# Fitting a nanobody to L-rhamnose mutarotase

How does a binder grip a surface that mixes greasy side chains with hydroxyls, acids and exposed backbone? Covering nonpolar groups is favorable, but burying a polar group costs energy unless a new partner replaces the water it loses. That is the problem posed by this site on L-rhamnose mutarotase from Paenibacillus sp. Soil787, formed largely by loops and neighboring helices.

Target sequence: MAILHEHKIEEYERLHNHIPDEIVKQLLEDGYTNVRIYRKGITLIIHMENDEEMRVPNRKPNAAVEDAWHKVTSDCFLQSWEPLSEIFKINDVILYPES

Starting nanobody: QVQLQESGGGLVQPGGSLRLSCAASGDLSSSANMGWYRQAPGHQRELVAVKSAGPDIYYTESVKGRFTISRDNARKMVYLQMNSLKPEDTAVYYCNAFDKTKRSKYGGGEKYWGQGTQVTVSS

The two are predicted to dock like this:
Amino acid sequence: MAILHEHKIEEYERLHNHIPDEIVKQLLEDGYTNVRIYRKGITLIIHMENDEEMRVPNRKPNAAVEDAWHKVTSDCFLQSWEPLSEIFKINDVILYPES
Amino acid sequence: QVQLQESGGGLVQPGGSLRLSCAASGDLSSSANMGWYRQAPGHQRELVAVKSAGPDIYYTESVKGRFTISRDNARKMVYLQMNSLKPEDTAVYYCNAFDKTKRSKYGGGEKYWGQGTQVTVSS
């Protein structure tokens, strides 16, 4: 969960409507298979899934592009990302194992 | 380095009041956002309130109207006035700072945490 500055709501959404292709490529190469950001008021919720088998070995990140992206997005935060409690996950439910 | 030191925790009856204080020392930027988290036994740490160096404030819903965050930017202090305290407010309260002028290993700014101060509201 993160909290936006109230005057940065539109800027944060604009940034993600024009996310640099290199940022998307780096997320995919780091193994992220699903990244979703939700907003209600100034509150953001992010859901991220990572698959270690999808990670590109020995990836060399473009530090200049990543630093620029993190700078402009972090300028929008009153409070940056903090974990939430996961209270349910259906694939942790074991009904009746067959083997 | 930045250090955060909380004070003002204690034992109080329901309906009572406490004021928490946090002093920042070190090279924390004057533009840093400062706030309070709390953690009850068996629960994950939760955000209570945060204040920018400017006008922006956030409160979690359960404390709105009861808690007030304030700052002294010149002294690098943040305060939490807690009124109408309830047993469910019992937790360790942590001071927090977010400094976007400092780069973390993963980008996005540095987060700093205090050691925590115990607040106990007993019936």
């Amino acid at each position: 969960m993160a909290i936006l500055h109230e005057h940065k709501i539109e800027e944060y959404e604009r940034l993600h409507n024009h996310i640099p292709d290199e940022i998307v490529k780096q997320l995919l190469e780091d193994g992220y298979t699903n990244v979703r950001i939700y907003r209600k008021g100034i509150t953001l919720i992010i859901h991220m899934e990572n698959d270690e088998e999808m990670r590109v070995p020995n990836r060399k990140p473009n530090a200049a592009v990543e630093d620029a992206w993190h700078k402009v997005t972090s300028d929008c935060f009153l409070q940056s990302w903090e974990p939430l409690s996961e209270i349910f996950k259906i694939n942790d439910v074991i009904l009746y194992p067959e083997s | 380095q930045v250090q955060l030191q909380e004070s003002g925790g204690g034992l109080v009856q329901p309906g009572g009041s406490l004021r928490l204080s946090c002093a920042a020392s070190g090279d924390l930027s004057s533009s840093a956002n400062m706030g309070w988290y709390r953690q009850a036994p068996g629960h994950q740490r939760e955000l209570v309130a945060v204040k920018s160096a400017g006008p922006d404030i956030y409160y979690t819903e359960s404390v709105k109207g009861r808690f007030t965050i304030s700052r002294d930017n010149a002294r690098k202090m943040v305060y939490l006035q807690m009124n109408s305290l309830k047993p469910e407010d019992t937790a360790v309260y942590y001071c927090n700072a977010f400094d976007k002028t400092k780069r973390s290993k993963y980008g996005g700014g540095e987060k700093y945490w205090g050691q925590g101060t115990q607040v106990t509201v007993s019936s």

Numbering runs sequentially along each chain, not by an antibody convention. All structures and outcomes here are computed predictions, and real binding may differ.

The nanobody starts with its framework and all three CDR loops against the target. Each variant mutates the working design, the best nanobody so far, and replaces it only if it fares better.

## V50W, D56N and Y58W

In CDR2, V50 rests on target L78, D56 hydrogen-bonds to target H5, and Y58 lies against target I3 and I42. What happens with two tryptophans and a neutral amide here?

Result: Predicted affinity is lower, and the nanobody cannot be placed reliably. Crowding or the lost charge could be responsible, but the mutations cannot be judged separately.

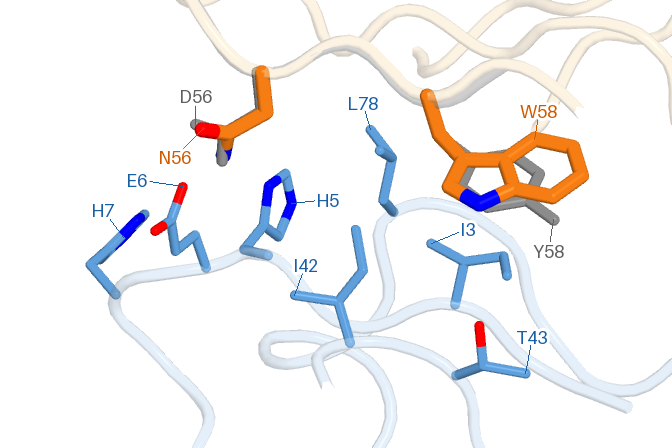
D56N and Y58W on the earlier pose near target I3, H5 and I42, with old side chains gray, new ones orange and target residues blue. These views use one predicted model apiece and draw its polar contacts as dashes; the discussion ignores those that don't recur across predictions.

## S52G and I57A

Both CDR2 residues graze target L78, and S52 also brushes target H5. What does trimming them do?

Result: The pair is predicted to weaken binding, and the pose becomes uncertain. Such faint contacts do not explain this; perhaps these residues support the loop's shape.

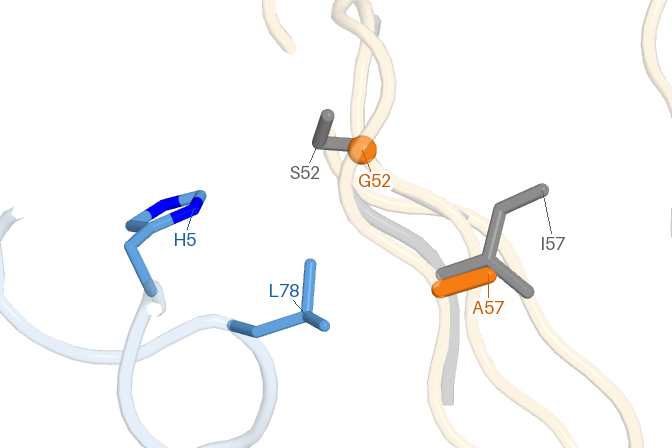
S52G and I57A beside target H5 and L78.

## N33F and G107D

N33 in CDR1 hydrogen-bonds to the backbone of target F77 and L78, while G107 in CDR3 skims target H70. How do an aromatic ring and an acid fare?

Result: The modelled interface deteriorates, with no dependable pose. Phenylalanine's side chain cannot replace asparagine's hydrogen bonds, though losing glycine's flexibility may also matter.

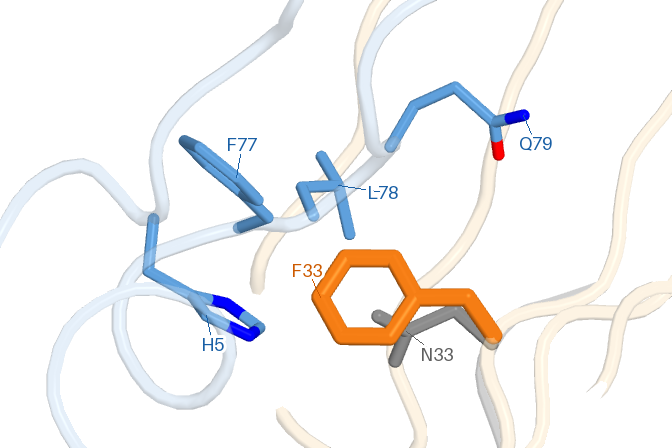
N33F on the earlier pose, near target F77 and L78.

## K100N

K100 in CDR3 leans on target D75 without forming a salt bridge. How does a short, neutral amide compare?

Result: This mutation is predicted to strengthen binding and enters the working design. N100 hydrogen-bonds to target S74 and D75. Nearby, binder F98 reaches target F77, and the backbone of binder G109 bonds to target S74. The shorter side chain probably lets CDR3 settle against the helix.

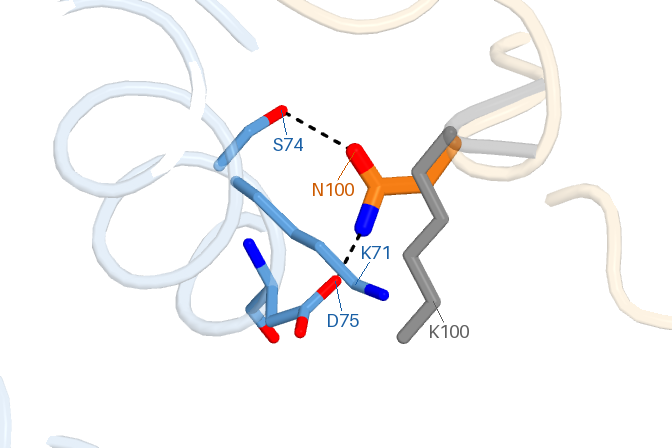
K100N with target K71, S74 and D75.

## Y106D and G108L

In CDR3, Y106 only brushes target H70, and G108 lightly meets target H70 and S74. What follows from shrinking one and enlarging the other?

Result: Predicted affinity is higher, and both mutations are carried forward. L108 nestles against target H70, S74 and F77, while D106 remains peripheral. Binder N100 trades its bond to target D75 for one to the S74 backbone, and binder Q44 loses its bonds to target S85. Leucine's added packing is the likelier cause, though it is not tested alone.

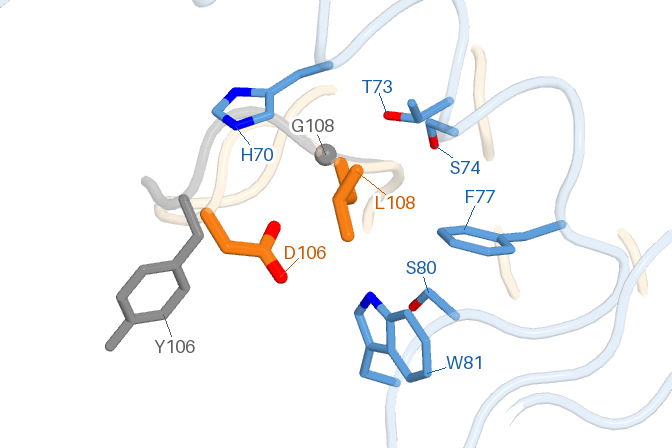
G108L and Y106D near target H70, S74 and F77.

## V50Q, Y58W and S104G

V50 touches target L78, Y58 covers target I3 and I42, and S104 in CDR3 has no lasting contact. What do an amide, a larger ring and a glycine bring?

Result: The modelled interface improves, and all three join the working design. Q50 hydrogen-bonds to target Q79 and the L78 backbone. W58 extends its cover to target M1 and bonds to target T43, while G104 makes no stable contact. Indole plausibly suits this greasy patch with a polar rim. Y58W also appeared in the first variant, so its companions evidently matter.

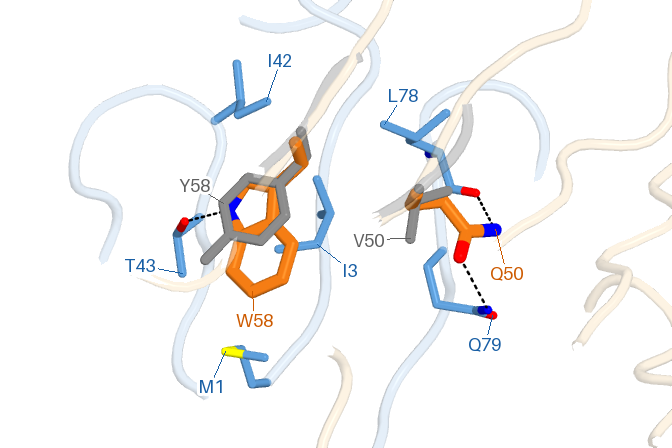
Y58W and V50Q with target M1, I3, I42, T43, L78 and Q79.

## Q50T

Q50 lies against target L78 and Q79, hydrogen-bonding to both. How does the shorter threonine compare?

Result: Predicted affinity is essentially unchanged, and Q50 stays. T50 keeps only the packing against target L78, while binder W113 gains contact with target E82. Glutamine's hydrogen bonds may do little more than repay the cost of displacing water.

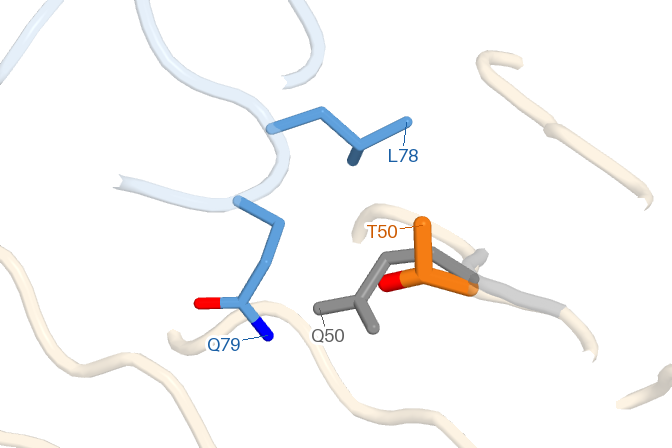
Q50T beside target L78 and Q79.

## R103T and L108A

R103 in CDR3 grazes target D67 and K71, and L108 sits against target H70, S74 and F77. What if both are shortened?

Result: Predicted affinity is far lower, and no trustworthy pose emerges. Alanine would leave leucine's niche mostly empty, but arginine's removal could contribute too.

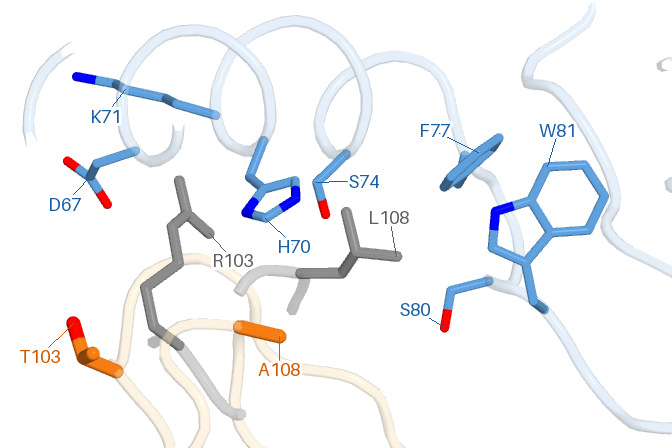
L108A and R103T on the earlier pose, near target D67, H70, K71, S74 and F77.

## Q50R, R103W and L108I

Q50 bonds to target L78 and Q79, R103 skirts target D67 and K71, and L108 contacts target H70, S74 and F77. How do two larger residues and a leucine isomer fit?

Result: Together they are predicted to weaken binding greatly, leaving the placement unresolved. Arginine may crowd position 50, tryptophan may disturb CDR3, or isoleucine may branch too near the backbone.

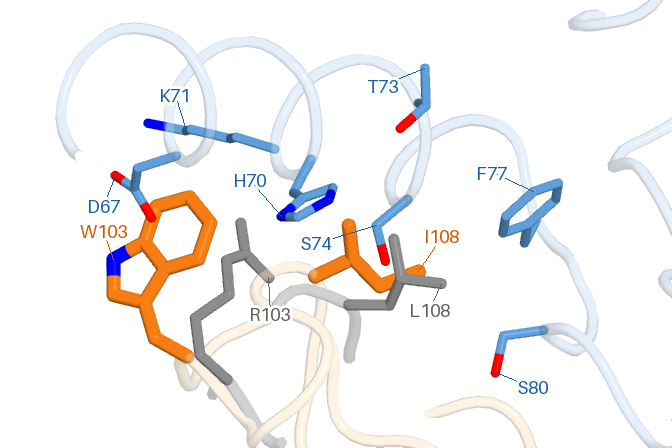
R103W and L108I on the earlier pose, near target D67, H70, K71 and F77.

## Q50V, N100K and K111N

Q50 bonds to target L78 and Q79, and N100 to target S74. K111 in CDR3 hydrogen-bonds to target S80 and the W81 backbone and forms a salt bridge with target E82. What happens when valine and lysine return and position 111 becomes an amide?

Result: The modelled interface deteriorates sharply. K100 gains a salt bridge with target D75, but N111 retains only the bond to target S80, and V50 only packing with target L78. Binder N96 and F98 also lose hold of target Q79. A new charge pair apparently cannot offset these losses.

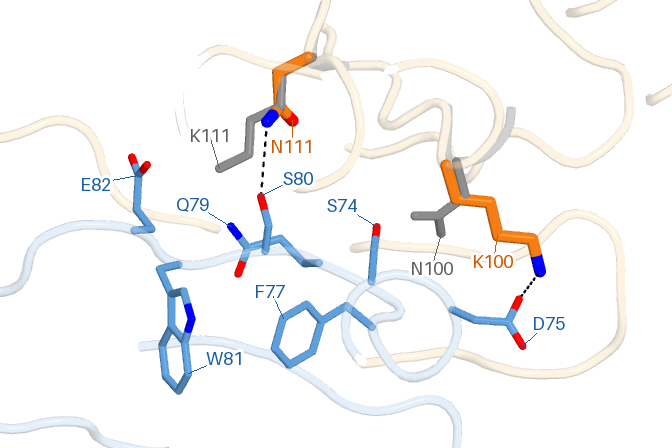
K111N and N100K with target S74, D75, S80, W81 and E82.

## N100K, D106Y and K111Q

N100 bonds to target S74, D106 skims target H70, and K111 engages target S80, W81 and E82. How does glutamine at 111 fare alongside two original residues?

Result: Predicted affinity is much lower, without a credible pose. Glutamine is longer than asparagine but equally unable to form the salt bridge. That loss may compound the loss of N100.

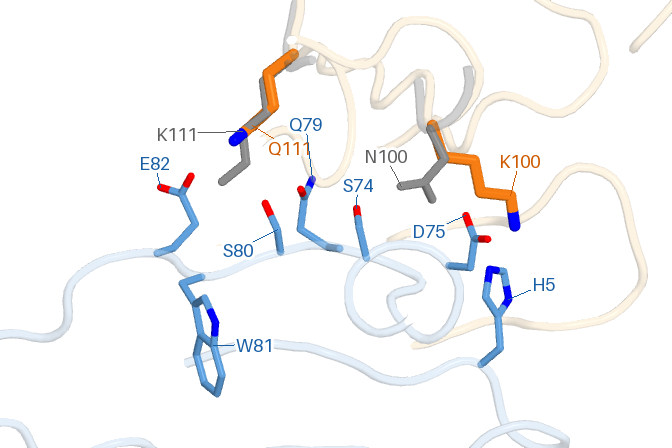
K111Q and N100K on the earlier pose, near target S74, D75, S80 and E82.

## R103Q and K111A

R103 lies loosely by target D67 and K71, whereas K111 bonds to target S80, W81 and E82. What does removing both positive charges do?

Result: The variant is predicted to weaken binding severely, and the nanobody adopts another pose. A111 has no persistent contact, and Q103 brushes target D30. This suggests that K111 helps fix the orientation, although it never changes alone.

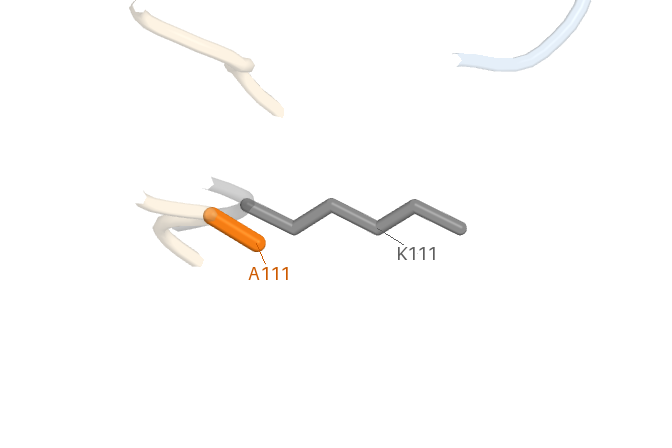
K111A with the earlier binder laid onto the new pose, where no target residue is close enough to draw.

## F98S

F98 in CDR3 spreads across target F77, L78, Q79 and S80. What does a small hydroxyl side chain do in its place?

Result: Predicted affinity falls steeply, and the pose is no longer well defined. This single mutation shows that F98 matters, probably because its broad ring fills the center of the interface.

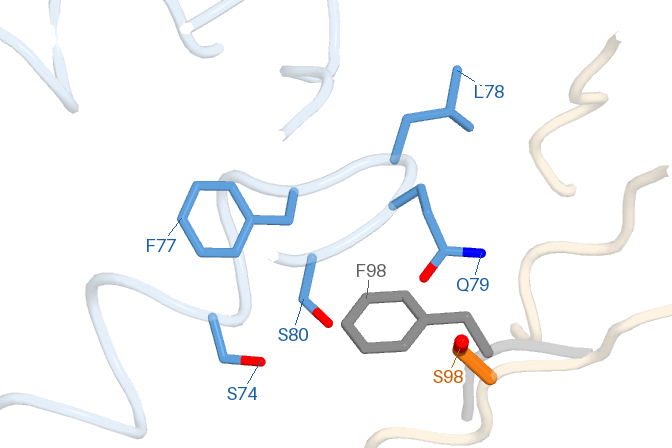
F98S on the earlier pose, near target F77, L78, Q79 and S80.

## D56Y, R103P and L108A

D56 hydrogen-bonds to target H5 but sits near the like-charged target E6. R103 grazes target D67 and K71, and L108 rests on target H70, S74 and F77. How do tyrosine, proline and alanine fare?

Result: The modelled interface deteriorates greatly, and the nanobody's position is unclear. Any relief of repulsion seems outweighed, perhaps by tyrosine's bulk, proline's rigidity or the missing leucine.

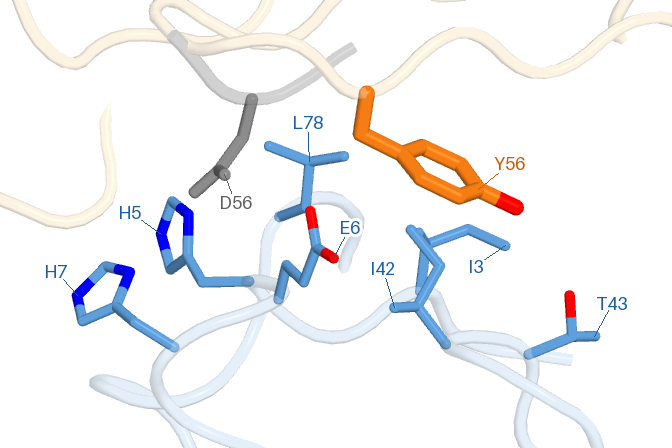
D56Y among target H5, E6, H7 and L78.

## N96Q and R103I

N96 in CDR3 hydrogen-bonds to target Q79, and R103 just reaches target D67 and K71. What do a longer amide and a branched hydrocarbon change?

Result: Predicted affinity is far lower, with no reliable placement. The longer amide may overshoot its partner. Every variant altering R103 has also fared badly, which its faint contacts do not explain, but each carries other mutations.

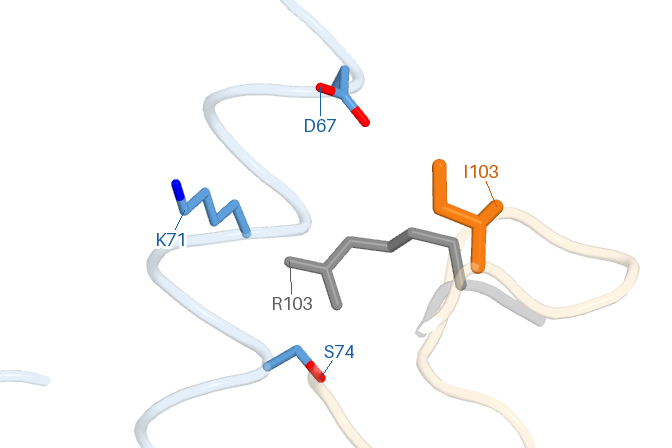
R103I on the earlier pose, near target D67, K71 and S74.

## N33L and G109Y

N33 bonds to the backbone of target F77 and L78, and G109 uses its own backbone to bond to target S74. How do leucine and tyrosine suit these spots?

Result: They are predicted to weaken binding markedly, and no convincing pose remains. Like phenylalanine earlier, leucine offers the target backbone no polar partner. Tyrosine may also obstruct the close approach that glycine allows.

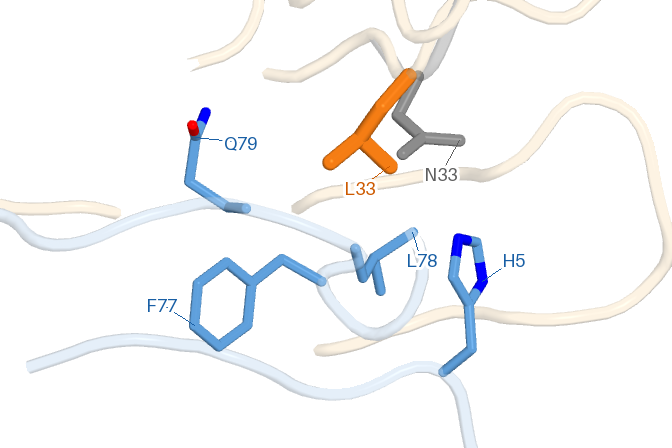
N33L on the earlier pose, near target F77, L78 and Q79.

## W58Y, N100K and L108G

W58 contacts target M1, I3, I42 and T43, N100 bonds to target S74, and L108 meets target H70, S74 and F77. What happens when all three revert?

Result: Predicted affinity is lower, so the working design stands. Y58 loses target M1 and T43, G108 makes only glancing contact, and K100 bonds to target H5 and the D75 backbone instead. The new bonds apparently do not make up for the lost packing and S74 contacts.

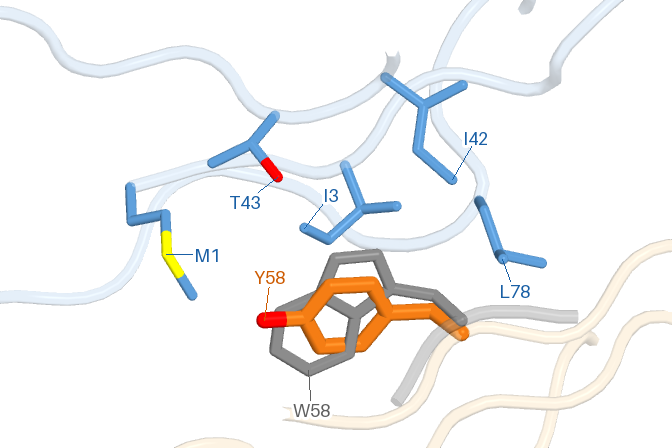
W58Y with target M1, I3, I42 and T43.

## D56E, F98L and G109A

D56 bonds to target H5, F98 covers target F77 through S80, and G109 bonds to target S74. What do three conservative substitutions do?

Result: The modelled interface deteriorates badly, and the pose is indeterminate. Leucine may be too small a substitute for the ring, glutamate may approach target E6, and alanine may crowd the helix.

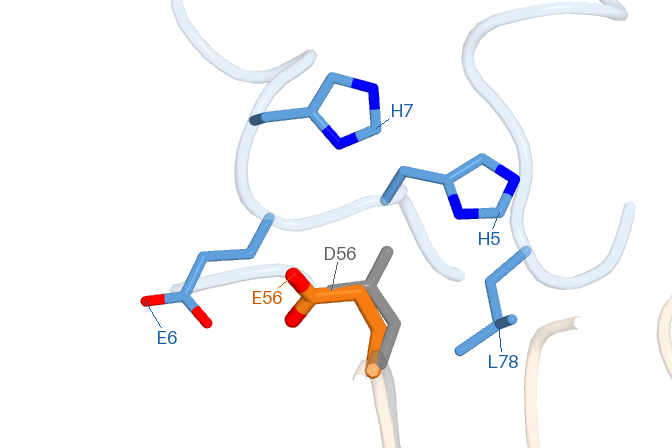
D56E on the earlier pose, near target H5, E6, H7 and L78.

## What this target wants from a binder

The best design carries V50Q, Y58W, K100N, S104G, Y106D and G108L. Its predicted affinity is far higher than at the start, although confidence in the modelled interface is only moderate.

Final nanobody: QVQLQESGGGLVQPGGSLRLSCAASGDLSSSANMGWYRQAPGHQRELVAQKSAGPDIWYTESVKGRFTISRDNARKMVYLQMNSLKPEDTAVYYCNAFDNTKRGKDGLGEKYWGQGTQVTVSS

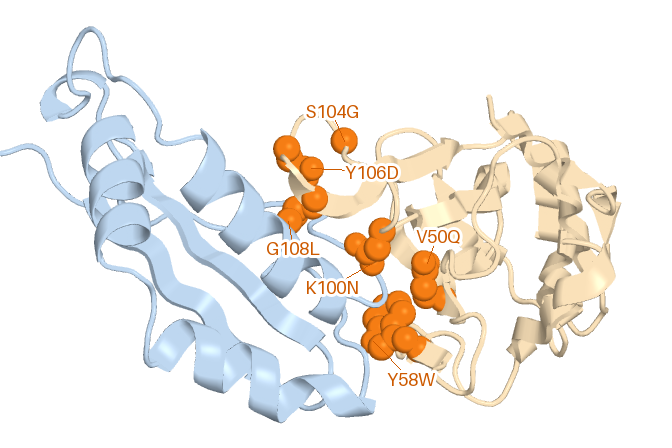
The final complex, with the target pale blue, the nanobody pale orange and side chains that differ from the start as orange spheres.

The predictions favor nonpolar cover in three places: phenylalanine at binder position 98 over target F77 through S80, leucine at 108 against target H70, S74 and F77, and tryptophan at 58 over target M1, I3 and I42.

Around these, they favor polar partners of the proper reach: binder N33 for the target's loop backbone, N96 for target Q79, N100 for target S74, D56 for target H5, and K111 for target S80, W81 and E82. Glycine at 109 appears to let the backbone approach target S74, while position 50 accepts glutamine or threonine. Framework Y37 and R45 also contact target E82 but remain untested.

The predictions argue against shrinking F98 or L108, making position 33 nonpolar, neutralizing K111, restoring lysine at 100, or assuming that R103 is free to change. Only the effects at positions 98 and 100 and the tolerance at 50 rest on single mutations; the rest is inferred from combinations.